Side-chain requirements of a minibinder against a bacterial thioredoxin family protein

The target was a bacterial protein of the thioredoxin family. Its site was largely helical, with a hydrophobic patch bordered by charged, mostly basic side chains.

Target sequence: MKIGERLKGLPDWDTGMLWDEYLDYVPRSHSMQIKRYESIVEDELAPFKSSPVSGKIILLSEEKCGDGAWAIPHIVRIVQVVPNIDYRIFFRNEYPDLMDNMLSGGKRAIPKLAFLDEGDKIVGSWGPYPKPIAPYVHERAGRLDRSEWYPKVLKYYREEGRGDLVREMRELLIDT

Starting minibinder, 66 residues: SEEDRQLLLRALIHYFDNKSPEKREAARRAAERLSPENRRKFEEGVRRVRRGENIQDYIMKILEED

Here is the predicted structure of the unmutated complex.
Amino acid sequence: MKIGERLKGLPDWDTGMLWDEYLDYVPRSHSMQIKRYESIVEDELAPFKSSPVSGKIILLSEEKCGDGAWAIPHIVRIVQVVPNIDYRIFFRNEYPDLMDNMLSGGKRAIPKLAFLDEGDKIVGSWGPYPKPIAPYVHERAGRLDRSEWYPKVLKYYREEGRGDLVREMRELLIDT
Amino acid sequence: SEEDRQLLLRALIHYFDNKSPEKREAARRAAERLSPENRRKFEEGVRRVRRGENIQDYIMKILEED
């Protein structure tokens, strides 16, 4: 994804899901994703409520993506309180052209966030992992069995991940 | 313990990602070293995979219970 370019492969905006509709597609992790959404406390949300940024947020995931099930609830909670941002959630398998325009290092990795201006130009992106764990995954994914490295990612999510994700959302949506 | 949790997660992910009998037996043997509580969680994960469930949903449930 290149800053300043129009995001290609954009679906009709209203075909994307909001939070409530997204939850209908994840019934086995529904309560867990709600708990994650609710875990973002007011002190963490307050800086976003006065952010002057405007535009659109695209969240790309899948129904059974464990990393998405961790990240999406946290991100949606934050994005919903930014006054001039609209958002939509799309599933990779239903929107292949969108996925191919939102690659990470040439790979179809999810979850992925695109931040767009009102002209659909890319102003930022995020994902699939917070920066502190991303190099660990990059060095191992596709080279080692997932059992050799993913337990550390799960420990990271449980311990440090939420705080790091909130900070990275501030960098994206406030500290531009 | 965190070490016991990491062993549980490793064994479950290995079982789910691999369908060969040899690799699945290796995951079961590793699971014998778990605490009794986490051994029961491993066996429940195996039953869920046998029923065609995605183990990732179960793993996330385990993480929330702690």

Binder helix 1 laid L9 and I13 around target P151, flanked by salt bridges from binder E2, R10 and D17 to target R158, E148 and R146, respectively. Binder helix 4 reached target R28, M32, G66 and L154. Each step applied one or two mutations to the incumbent, the best design so far. All structures and binding outcomes were computational predictions, and none was measured.

Step 1. E2I underperformed the starting design in silico by a wide margin. The glutamate had rested against target K155 and paired with R158, whereas the isoleucine variant could not be placed reliably. An acid probably suited this basic edge, despite the nearby target E159.

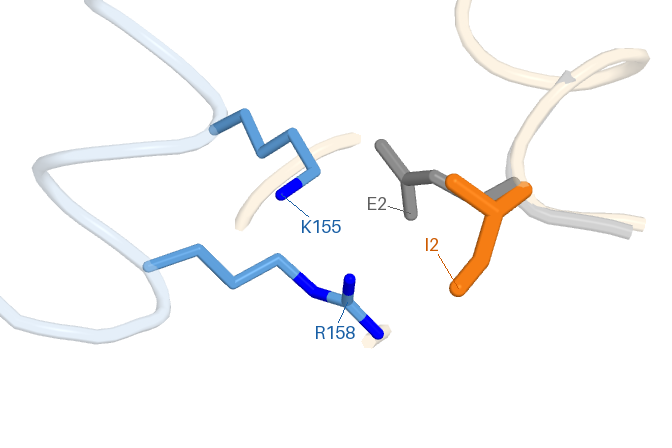
E2I laid onto the earlier pose beside target K155 and R158, with the old side chain gray, the new one orange and target residues blue. These views use one predicted model apiece and draw its polar contacts as dashes; some don't hold up in repeat predictions, and the text doesn't count them.

Step 2. L63A+E64Y was predicted to improve binding greatly and became the incumbent. In helix 4, alanine kept the leucine's contact with target L154. The glutamate had touched target M32, while the tyrosine packed against target R36, W70 and R158 and hydrogen-bonded to W70. Binder M60 also gained contact with target L154. An aromatic ring plausibly fitted well among these side chains, although neither mutation was tested alone.

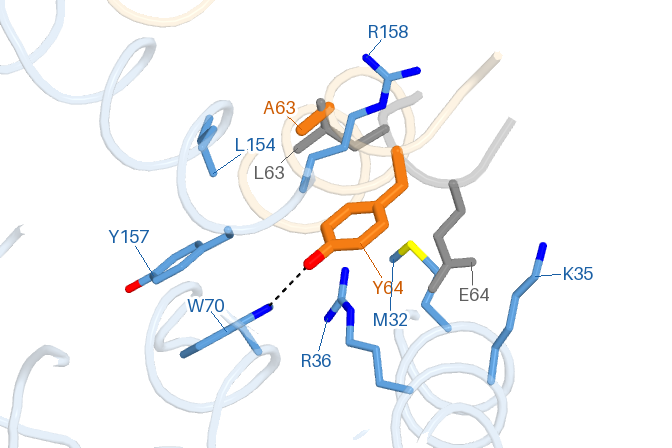
L63A+E64Y among target M32, R36, W70, L154 and R158.

Step 3. E53F+M60N impaired predicted binding and was dropped. Binder E53, in a loop, had lain against target R28, and binder M60 against target L154. Their replacements made only glancing contacts, and binder N54 lost touch with target K64. Removing an acid beside arginine, or putting an amide beside leucine, could each have contributed.

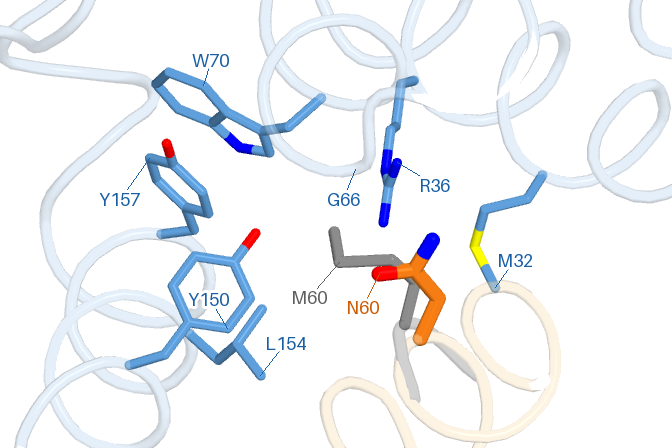
M60N with target M32, R36, W70 and L154.

Step 4. R10F fell far below the incumbent in silico. The helix 1 arginine had contacted target S147 and formed a salt bridge with E148. Phenylalanine offered that polar pair neither charge nor hydrogen bonding, which may explain why no dependable binding mode emerged.

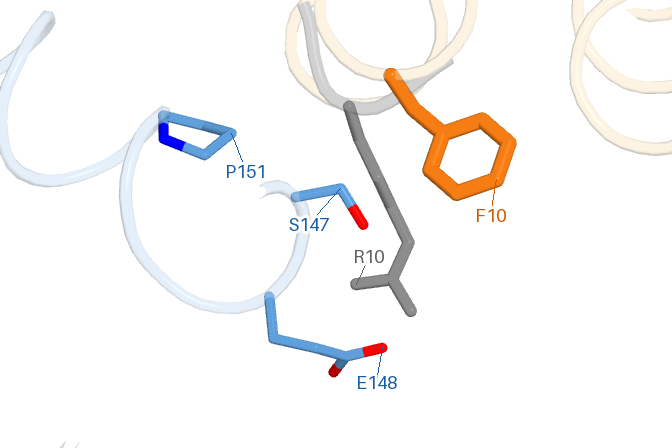
R10F beside target S147, E148 and P151.

Step 5. With D17Y+G52Y, predicted binding deteriorated sharply, and the binder's placement became uncertain. The aspartate in helix 1 had paired with target R146, while the loop glycine had made no lasting target contact. The lost charge was a likely cause, though replacing glycine might also have strained the loop.

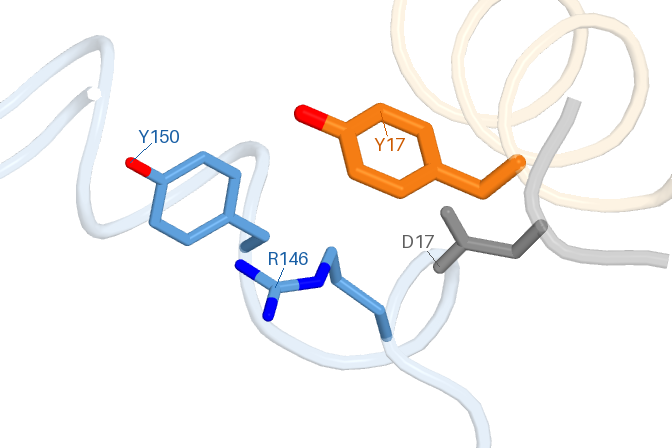
D17Y near target R146 and Y150.

Step 6. E2R+R10E severely underperformed in silico. Binder E2 and R10 had formed salt bridges with target R158 and E148, and the exchanged version yielded no trustworthy complex. Net charge was unchanged, but both attractions would have become repulsions in the original arrangement, suggesting that the location of each charge mattered.

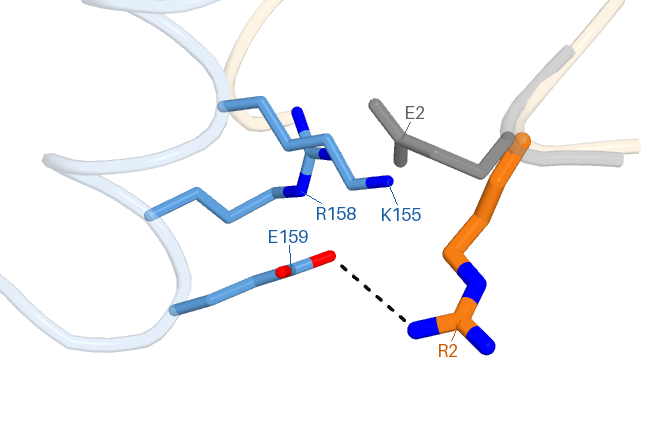
E2R with target K155, R158 and E159.

Step 7. E2K+Q56P was predicted to impair binding greatly, and the model settled on no clear arrangement. Lysine reversed the charge facing target K155 and R158. Proline removed the side chain that had hydrogen-bonded to target R146 and may have disturbed helix 4. Their effects could not be separated.

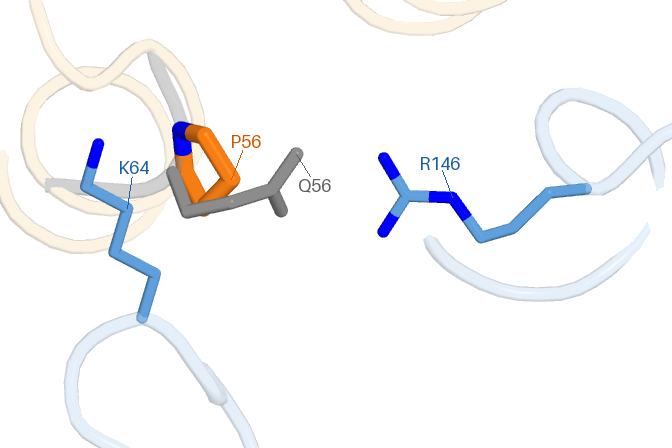
Q56P superimposed on the earlier pose, near target K64 and R146.

Step 8. D57S+Y64V roughly matched the incumbent in silico and was not adopted. Serine kept the aspartate's contact with target R28 but not S29. Valine lost the tyrosine's interactions with target W70 and only grazed R36 and R158, while binder D66 gained a salt bridge to target R158. That pairing may have compensated, or the ring mattered less than its contacts implied.

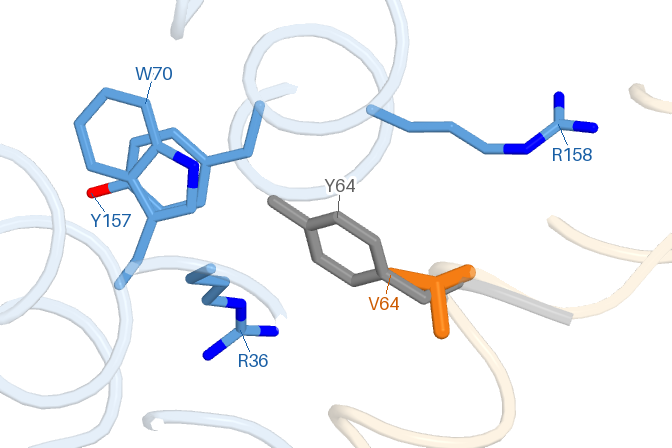
Y64V among target R36, W70, Y157 and R158.

Step 9. I13P+A63Q brought a large loss in predicted binding, with no reliable placement. Binder I13 had nestled among target R146, S147, Y150 and P151, and binder A63 had touched target L154. Proline probably disrupted both helix 1 and its packing, although a cost from glutamine could not be excluded.

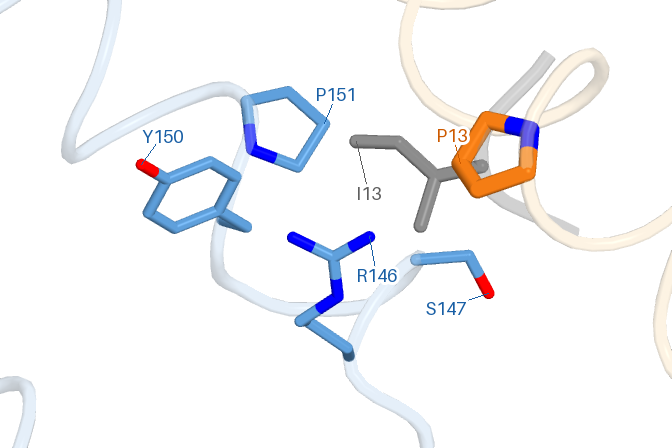
I13P overlaid on the earlier pose, with target R146, S147, Y150 and P151.

Step 10. M60A+A63E left predicted binding about level, so the incumbent stood. Both original residues had contacted target L154. Now binder A60 met target M32, binder E63 paired with target R158, and binder I59 took up contact with target L154. These gains apparently offset the losses, which included hydrogen bonds to target R146 and W70.

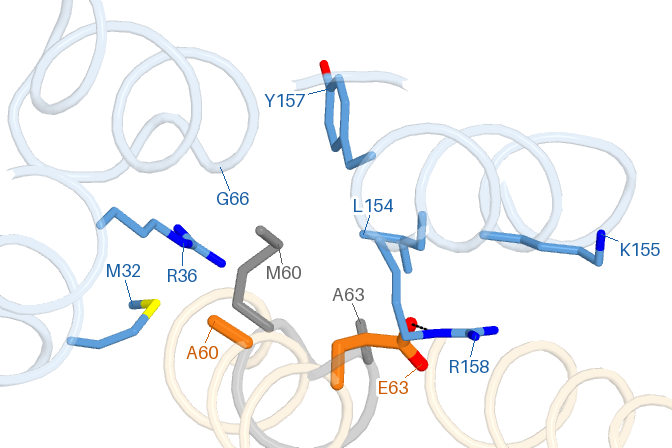
M60A+A63E with target M32, L154 and R158.

Step 11. R10N underperformed the incumbent in silico. Asparagine exchanged the arginine's salt bridge with target E148 for a hydrogen bond to the backbone of S147, and binder Y64 gained contact with target Y157. The shorter, neutral side chain seemed to replace only part of what arginine had supplied.

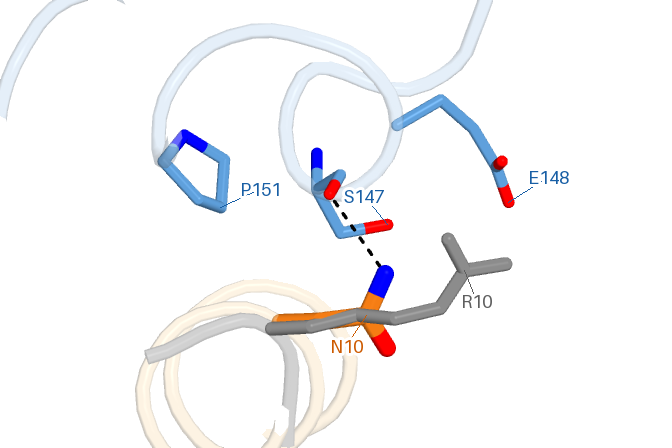
R10N beside target S147, E148 and P151.

Step 12. R10Y outperformed the incumbent in silico and was carried forward. Tyrosine stayed against target S147 without the salt bridge to E148. Elsewhere, binder H14 hydrogen-bonded to target S147, binder K23 paired with target D145, and binder Y64 reached target Y157. Comparison with phenylalanine and asparagine suggested a preference for a large side chain with a polar tip, although no contact explained the hydroxyl's advantage.

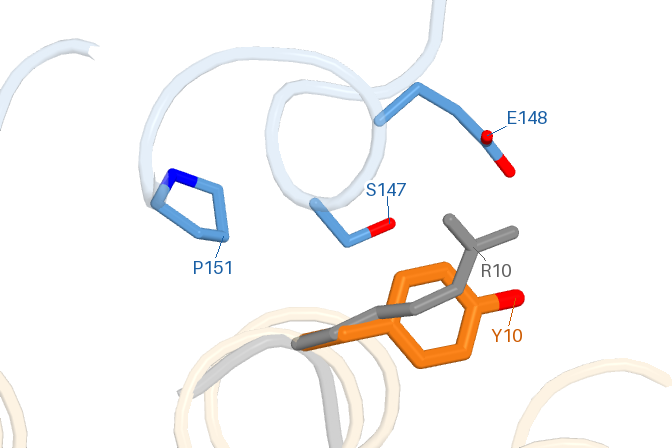
R10Y beside target S147, E148 and P151.

Step 13. D17V+K23R weakened predicted binding considerably. Valine lost the aspartate's salt bridge to target R146 and found no stable partner, and the hydrogen bond from binder Q56 to that arginine also disappeared. In helix 2, R23 preserved the lysine's pairing with target D145, which made D17V the likelier cause.

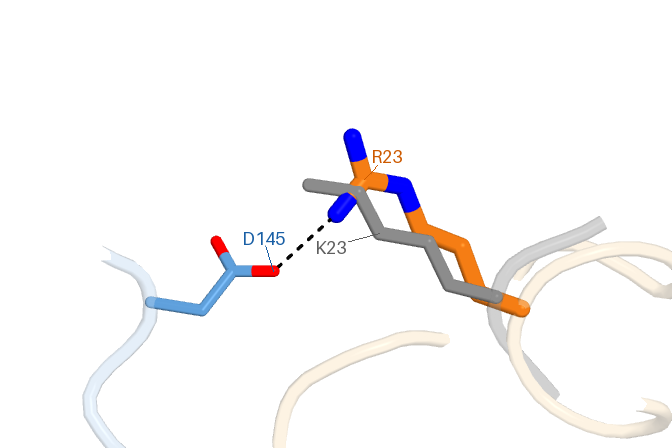
K23R next to target D145.

Step 14. R5E+A63E fared far worse in silico, giving no convincing complex. Binder R5 had leaned on target R158 despite their like charges, while binder A63 had touched target L154 and hydrogen-bonded through its backbone to target R158. Because A63E had been tolerated in step 10, albeit in another background, the loss may have reflected R5E or the crowding of acids around one arginine.

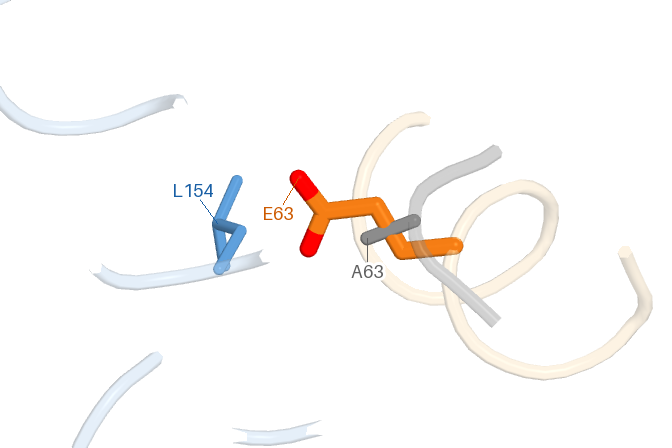
A63E laid onto the earlier pose, beside target L154.

Step 15. For Q6I+Q56F, the prediction was much poorer binding. Isoleucine kept contact with target K155 but lost the glutamine's packing and hydrogen bond at target P151. Phenylalanine lay against target R146 and Y150 instead of hydrogen-bonding to R146. Binder Y64 also lost its hydrogen bond to target W70, although the backbone of binder E65 gained one to target R158. Nonpolar contact appeared a poor substitute for one or both amides.

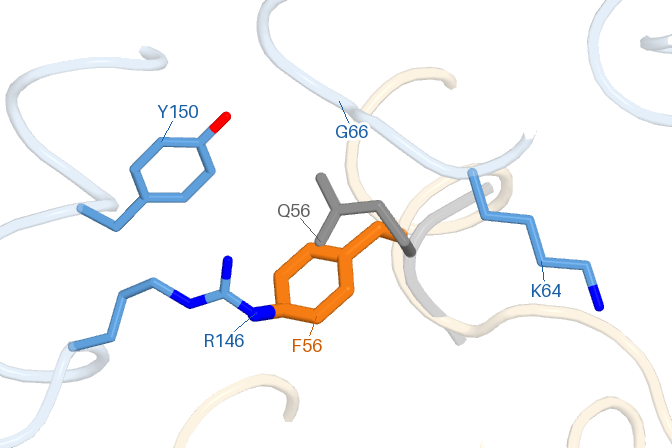
Q56F among target K64, G66, R146 and Y150.

Step 16. R50E+K61E improved predicted binding and became the incumbent. Binder position 50, in helix 3, had no persistent target contact before or after, and position 61 only brushed target M32 in either form. Binder E53 ceased packing against target R28. These contacts did not explain the gain, but a more negative binder may have complemented the basic site at longer range.

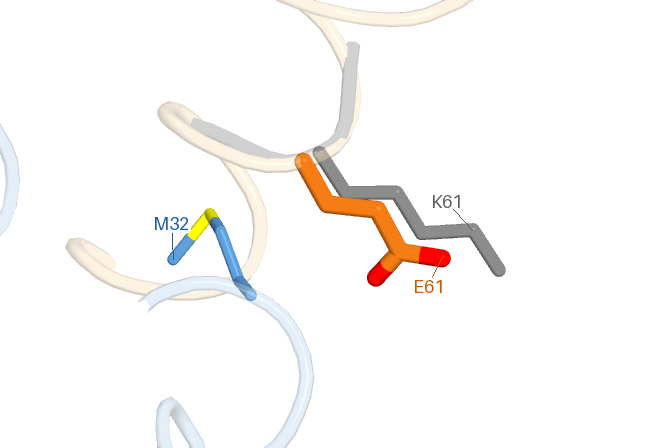
K61E near target M32.

Step 17. R5Q+L9R underperformed heavily in silico and left the binder's position unresolved. Binder L9 had covered target P151 and L154, with binder R5 against target R158. Arginine at position 9 would have put a charge on a hydrophobic patch with basic neighbours, a plausible penalty, though R5Q may have shared the responsibility.

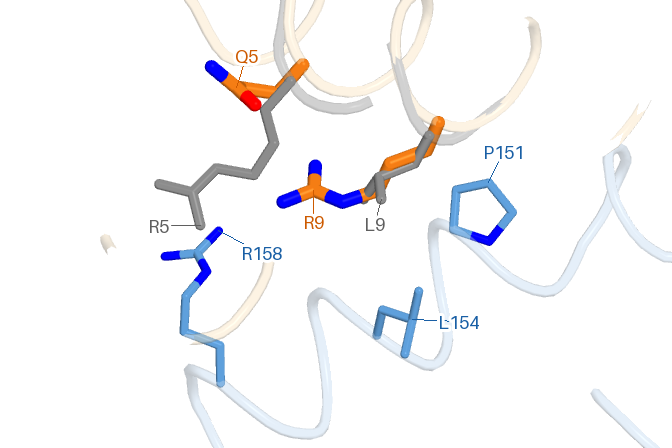
R5Q+L9R superimposed on the earlier pose, with target P151, L154 and R158.

Step 18. D17G was predicted to impair binding and was not kept. Glycine gave up the aspartate's packing and salt bridge with target R146. Binder Q56 lost its hydrogen bond to that arginine and binder Y64 its contact with target R158, while binder D66 gained a salt bridge to target K35. This single mutation supported a role for the acid, although glycine might also have loosened the helix.

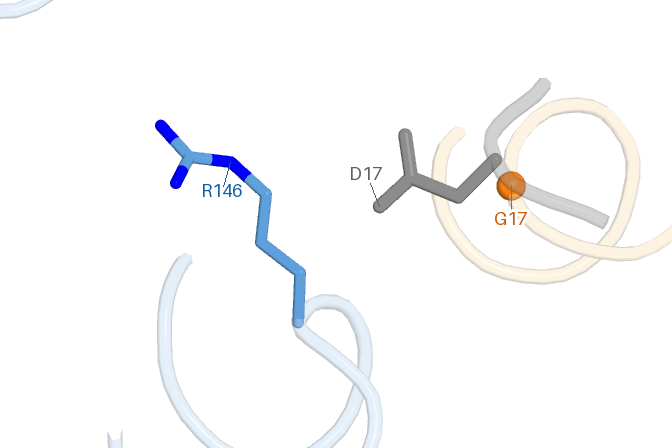
D17G beside target R146.

The best design overall was that of step 16, which carried R10Y+R50E+K61E+L63A+E64Y. It far outperformed the start in silico, and its interface was modelled with confidence.

Final sequence: SEEDRQLLLYALIHYFDNKSPEKREAARRAAERLSPENRRKFEEGVRRVERGENIQDYIMEIAYED

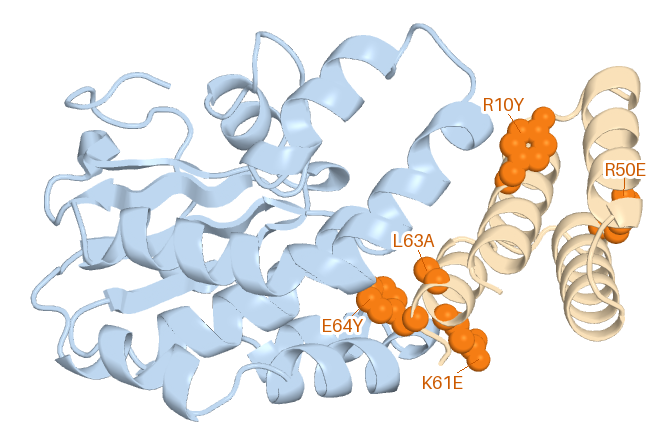
The final complex, with the target pale blue, the binder pale orange and side chains that differ from the start as orange spheres.

The predictions favored a binder whose helix 1 set hydrophobic L9 and I13 against target Y150, P151 and L154, between acids at positions 2 and 17 facing target R158 and R146. Single mutations supported both acids, whereas the evidence for binder L9 and I13, for R5, and for the hydrogen-bonding glutamines Q6 and Q56 came from paired changes. At binder position 10, beside target S147, tyrosine led arginine, with asparagine behind and phenylalanine far behind.

On helix 4, the preferred models placed M60 and a small A63 against target L154, and Y64 against target W70, though this region accepted some paired substitutions. They also favored acids at peripheral binder positions 50 and 61, taken together. The changes to avoid, by these predictions, were removing or reversing the flanking acids, introducing charge or proline into the hydrophobic face of helix 1, and replacing both interface glutamines with nonpolar residues.